Engineer: The binder covers a patch of helices, strands and loops on a viral protein, the transcription regulator PadR N-terminal domain-containing protein.

The target sequence is: MRLIPQDWRELSALERDVLVGFAAHDEPTTTYQIYTEVNPEKDPNSVYKPARKLKEKGYLEQVAEGDENYEGDPVQITDKGRDLVKQAVVDPALKVK

The starting nanobody is: QVQLQESGGGLVQAGGSLRLSCAASGSISRVLLIGWYRQAPGKEREFVAGIHRDGNTNYADSVKGRFTISRDNDTVYLQMNSLKPEDTAVYYCAALRPSRDDPFDPINYWGQGTQVTVSS

This is the structural model for those sequences.
Amino acid sequence: MRLIPQDWRELSALERDVLVGFAAHDEPTTTYQIYTEVNPEKDPNSVYKPARKLKEKGYLEQVAEGDENYEGDPVQITDKGRDLVKQAVVDPALKVK
Amino acid sequence: QVQLQESGGGLVQAGGSLRLSCAASGSISRVLLIGWYRQAPGKEREFVAGIHRDGNTNYADSVKGRFTISRDNDTVYLQMNSLKPEDTAVYYCAALRPSRDDPFDPINYWGQGTQVTVSS
């Protein structure tokens, strides 16, 4: 039987969706891009707050800072965040990574 | 700083149409999204529609197919067709601007709001 990590259980539903969203990207992307994929029919800020909480917990990080980035600075899932998703999510496609 | 000025609100009969305008000015080069929110009396403010700097658009389910957001230079429009009494609200233009130092805490700017009233 596979244990669901305590850290996963402590995430809100939207935090889990946002983290999985970032885990699906092989390259850094923006919080706005994740918004369009995860929760596009809601307030865009509804994804920024969960994303900030995930960053505070060490699951997301800023990758670069630049004025030419129209969609905001790039963000990526950390090794800690990716490991949590792999431990918690049963999707074989996500586990291959 | 970003300044937003709404116009185009008013009273309209159900089934009618109205077009809202939002003129954006100031330091708008890094504004990622300009959008519309609405708040009816006794309800929470809700997202209506947004247009990204690259032209992508998003709509709340409740307005999809009836409302169209568009942009001409620094002015964003919300064309509202087939209006219903439940569309009655104060409509706010808002701009989402990424922070240079924190991609997780964007700066938001708000207009003063324009009243839309849809009568039966």

Numbering runs sequentially along each chain, without an antibody scheme. What does that surface offer?

Analyst: The target's helices present Tyr32, Tyr35, Tyr48 and Arg52, its strands Leu60, Gln62 and Val75, and one loop the acidic Asp67, Glu71 and Asp73. Every structure and binding effect here, however believable, is computed rather than measured.

Engineer: The starting nanobody is our working design. What about its arginine 100 to aspartate and proline 103 to aspartate, in CDR3?

Analyst: Predicted binding is greatly reduced, with no reliable placement of the binder. Arg100 originally forms a salt bridge with target Asp67, while Pro103 rests against target Gln62, Asp73 and Val75 and hydrogen-bonds through its backbone to Thr31. Negative charge near the acidic loop may be repelled.

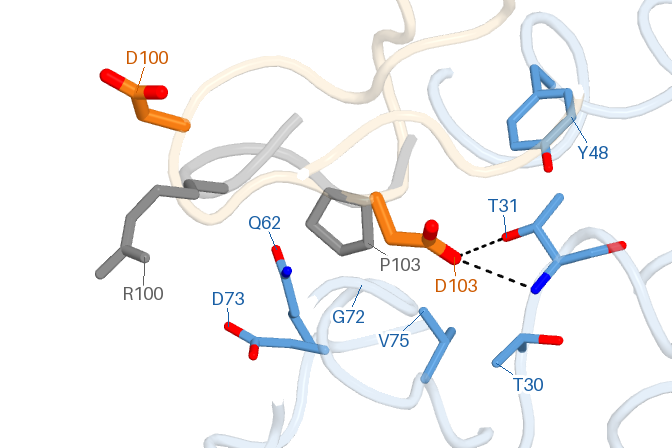
Arginine 100 to aspartate and proline 103 to aspartate near target Thr31, Gln62 and Asp73, with old side chains gray, new ones orange and target residues blue. These views use one predicted model apiece and draw its polar contacts as dashes; a bond that most other predictions lack is treated as absent in the text.

Engineer: And arginine 53 to lysine in CDR2, with leucine 96 to isoleucine in CDR3?

Analyst: The modelled interaction gets weaker. Position 53 trades contact with target Tyr70 for a salt bridge with Glu71, and position 96 stays marginal. Binder Arg30 and Arg100 lose their bonds to target Asp67, which may outweigh the gain.

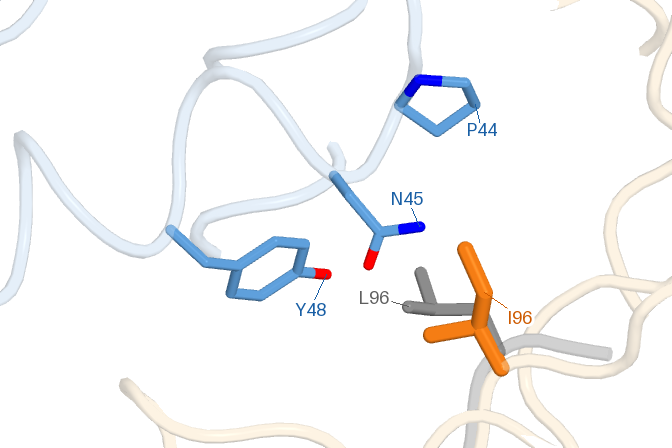
Leucine 96 to isoleucine beside target Pro44, Asn45 and Tyr48.

Engineer: Leucine 32 to isoleucine in CDR1, with arginine 100 to glutamate?

Analyst: This variant is predicted to impair binding. Ile32 keeps leucine's contact with target Glu71 but loses target Tyr32. Glu100 gives up the salt bridge and only grazes target Asp73. Either mutation could be responsible.

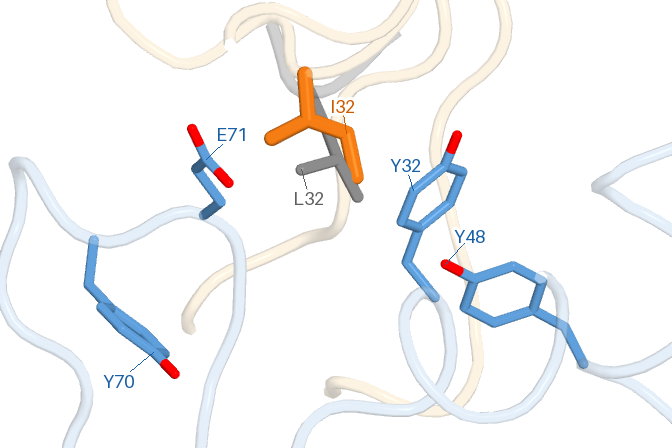
Leucine 32 to isoleucine near target Tyr32 and Glu71.

Engineer: What happens with arginine 53 to valine and proline 103 to glutamine?

Analyst: They are predicted to weaken binding sharply, leaving no dependable complex. Valine may be too short to reach target Tyr70, and glutamine lacks the ring that probably holds CDR3 in shape against target Val75.

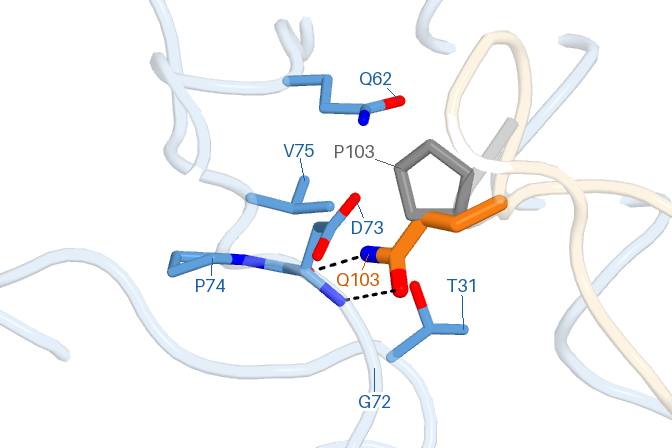
Proline 103 to glutamine among target Thr31, Gln62, Asp73 and Val75.

Engineer: Leucine 32 to threonine, with aspartate 101 to serine in CDR3?

Analyst: Predicted binding is much reduced, and the binder's position becomes uncertain. Asp101 only brushes target Gln62, so I suspect the smaller, polar threonine replaces leucine poorly against target Tyr32, though the pairing prevents a firm assignment.

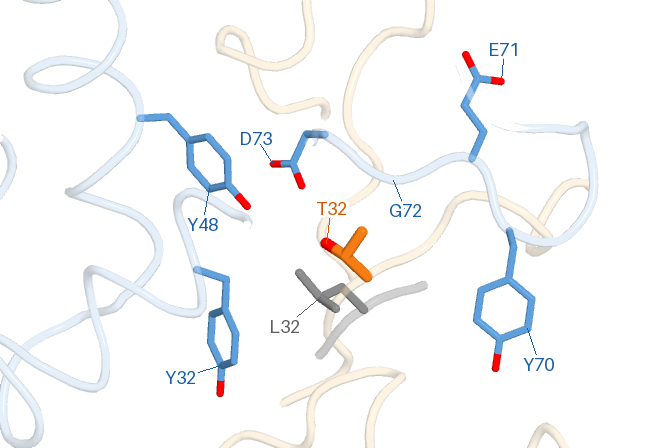
Leucine 32 to threonine near target Tyr32, Tyr70 and Glu71.

Engineer: How does proline 106 to tyrosine, in CDR3, fare alone?

Analyst: It is predicted to weaken binding, and no trustworthy arrangement emerges. Pro106 lies against target Tyr48, where a broad aromatic ring may be hard to accommodate.

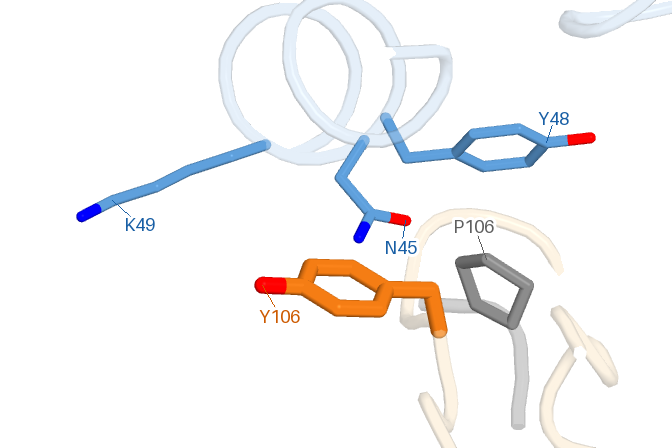
Proline 106 to tyrosine beside target Asn45, Tyr48 and Lys49.

Engineer: Leucine 96 to proline, with arginine 100 to tryptophan?

Analyst: The modelled interaction gets far weaker, without a settled binding geometry. Tryptophan cannot form the salt bridge with target Asp67. Leu96 has little target contact to lose, but proline could distort the base of CDR3.

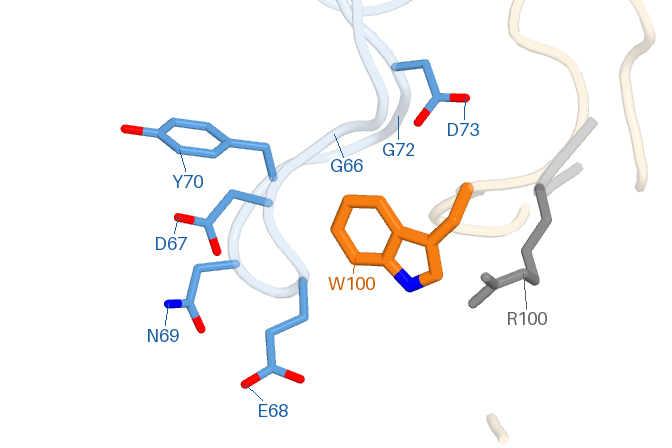
Arginine 100 to tryptophan near target Asp67, Tyr70 and Asp73.

Engineer: Tyrosine 59 to glutamate in CDR2, with serine 99 to tyrosine in CDR3?

Analyst: Predicted binding is reduced. Before and after, these positions merely skim target Glu41 and Asp73, respectively. Binder His52 gains a hydrogen bond to target Tyr32, but Arg30 and Arg100 let go of target Asp67, suggesting an indirect cost.

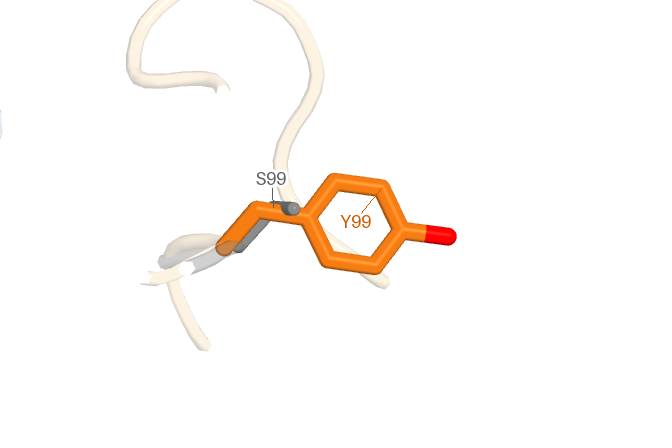
Serine 99 to tyrosine, with no target residue near enough to show.

Engineer: Aspartate 54 to tyrosine in CDR2, with aspartate 105 to isoleucine in CDR3?

Analyst: The pair is predicted to impair binding severely, and the complex cannot be modelled with confidence. Asp54 has no lasting target contact, whereas Asp105 forms a salt bridge with target Arg52. Losing that charge pairing is a plausible, unisolated cause.

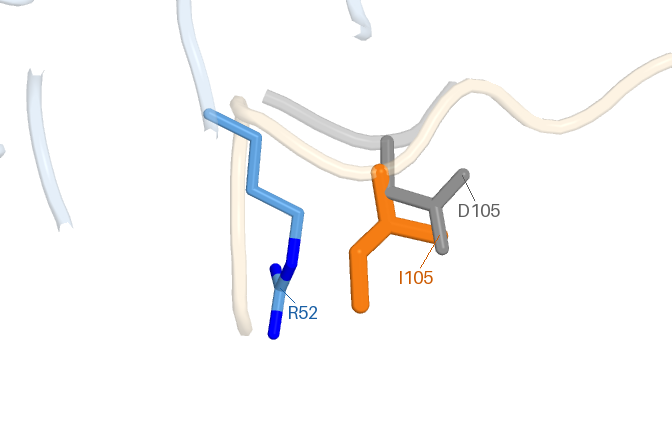
Aspartate 105 to isoleucine beside target Arg52.

Engineer: Arginine 97 to leucine and aspartate 101 to tyrosine, both in CDR3?

Analyst: Predicted binding is improved, and both mutations enter the working design. Position 97 stays out of contact, while Tyr101 turns a faint touch on target Gln62 into a backbone hydrogen bond. Binder Leu32 and His52 gain hydrogen bonds to target Tyr32, although Arg30 loses its bond to Asp67. Removing an acid near the acidic loop may help the binder settle, but neither mutation can take sole credit.

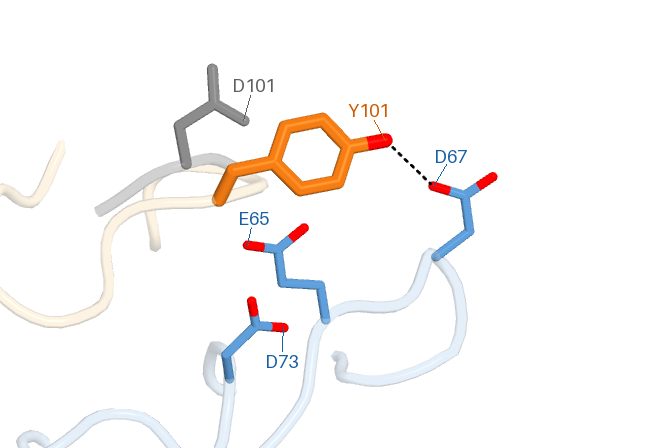
Aspartate 101 to tyrosine near target Glu65, Asp67 and Asp73.

Engineer: On that new working design, what about leucine 32 to phenylalanine?

Analyst: The modelled interaction gets weaker. Phe32 still meets target Tyr32 and Glu71, but the backbone hydrogen bond to Tyr32 disappears, as does binder Arg30's contact with target Tyr70. The site seems to suit leucine's particular shape.

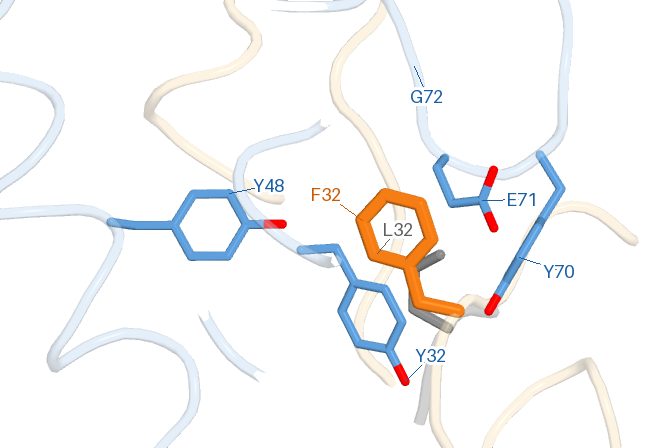
Leucine 32 to phenylalanine among target Tyr32, Tyr70 and Glu71.

Engineer: Asparagine 58 to phenylalanine in CDR2, with arginine 100 to asparagine?

Analyst: This variant is predicted to weaken binding greatly. Asn58 hydrogen-bonds to target Tyr35 and the backbone of Pro40; phenylalanine can only lean against them. Position 100, now peripheral, loses its charge and its slight touch on target Asp67. Binder contacts with target Tyr32 also diminish.

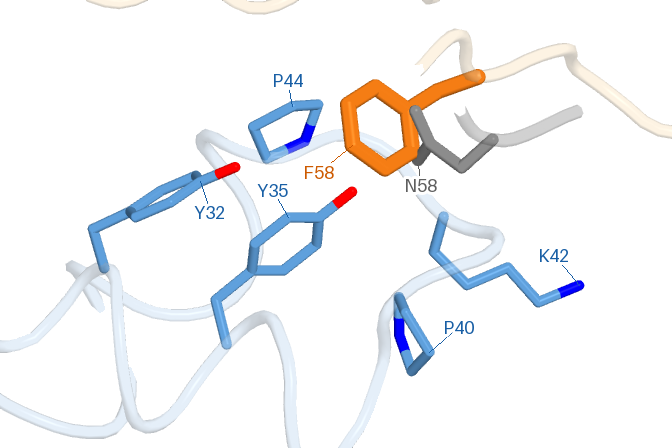
Asparagine 58 to phenylalanine beside target Tyr35 and Pro40.

Engineer: And proline 106 to arginine?

Analyst: It is predicted to strengthen binding, so it joins the working design. Arg106 retains contact with target Tyr48 and also lies against Asn45, hydrogen-bonding to it. Binder Phe104 gains contact with target Glu61 and Gln62. A flexible chain with a polar tip apparently fits where tyrosine's rigid ring does not.

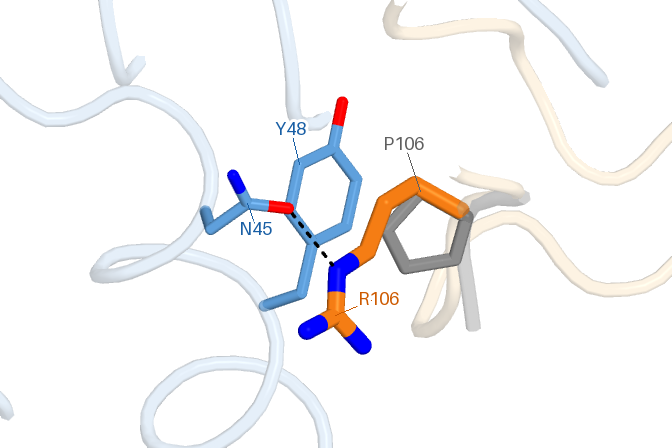
Proline 106 to arginine beside target Asn45 and Tyr48.

Engineer: From there, arginine 100 to glutamate by itself?

Analyst: Predicted binding is sharply reduced. Arg100 only grazes target Asp73, and Glu100 has no stable contact. Binder His52 loses its hydrogen bond to target Tyr32, and Leu96 its contact there. Charge near the acidic loop probably matters even without a salt bridge.

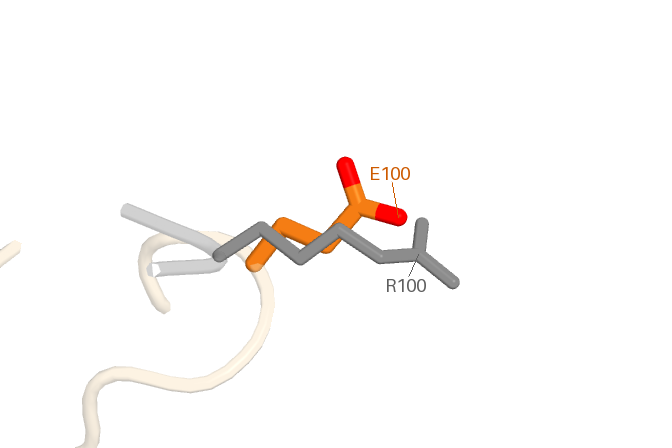
Arginine 100 to glutamate, with the old binder overlaid on the new pose and no target residue close enough to show.

Engineer: Arginine 100 to proline, with arginine 106 to tyrosine?

Analyst: The modelled interaction gets much weaker. Pro100 makes no lasting contact. Tyr106 keeps target Tyr48 but leaves Asn45 for Tyr32 and a hydrogen bond to Thr31. Binder Pro103 loses its hold on target Thr31 and Val75, so CDR3 may be displaced.

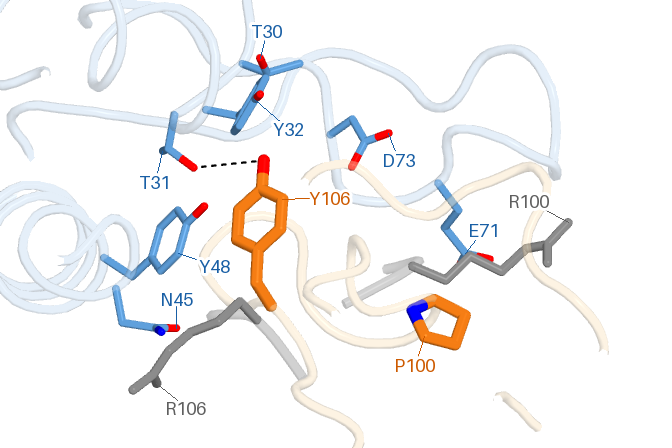
Arginine 100 to proline and arginine 106 to tyrosine near target Thr31, Tyr32, Asn45 and Tyr48.

Engineer: What about valine 31 to tyrosine, in CDR1?

Analyst: It is predicted to impair binding heavily. Neither side chain consistently meets the target. Binder Phe104 gains a backbone hydrogen bond to target Arg52 and loses contact with Gln62, but these shifts do not explain so large an effect.

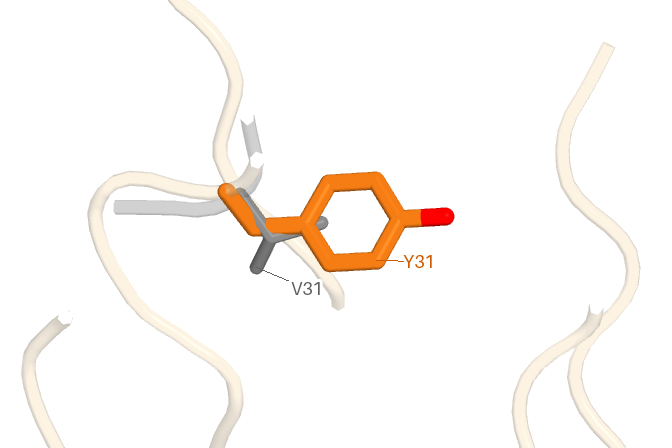
Valine 31 to tyrosine, with no target residue within drawing range.

Engineer: Which design comes out best overall?

Analyst: The one carrying arginine 97 to leucine, aspartate 101 to tyrosine and proline 106 to arginine. Predicted binding is greatly improved over the start, and the interface is confidently modelled.

Its sequence is: QVQLQESGGGLVQAGGSLRLSCAASGSISRVLLIGWYRQAPGKEREFVAGIHRDGNTNYADSVKGRFTISRDNDTVYLQMNSLKPEDTAVYYCAALLPSRYDPFDRINYWGQGTQVTVSS

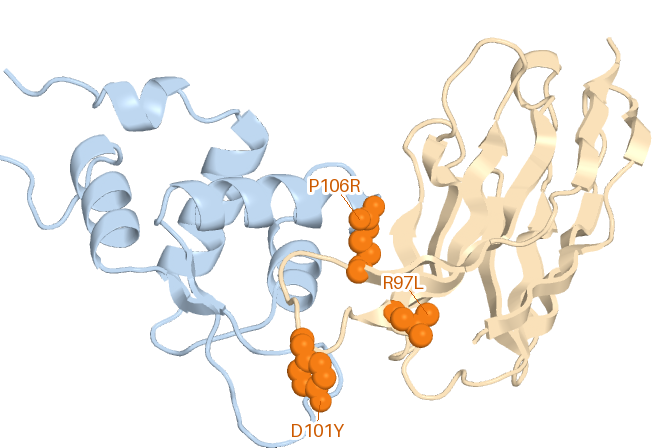
The whole final complex, with the target pale blue, the binder pale orange and the changed side chains as orange spheres.

Engineer: So what does this target want from a binder?

Analyst: The predictions favor a CDR3 with Pro103 against target Gln62 and Val75, the backbone of Tyr101 bonded to Gln62, and the long, polar Arg106 reaching Asn45 and Tyr48. Aromatic Phe104 sits among target Ala51, Arg52, Lys55 and Leu60, although no variant tests it. Around target Tyr32 and Tyr35, they favor aliphatic Leu32 and hydrogen-bonding His52 and Asn58 on the binder, while framework Tyr37 and Phe47 cover target Asp43.

They also favor keeping positive charge at binder position 100, and disfavor glutamate there, phenylalanine at 32 and tyrosine at 31 or 106. Replacing binder Arg53, Asn58, Pro103 or Asp105 also looks risky, though that evidence comes only from paired mutations.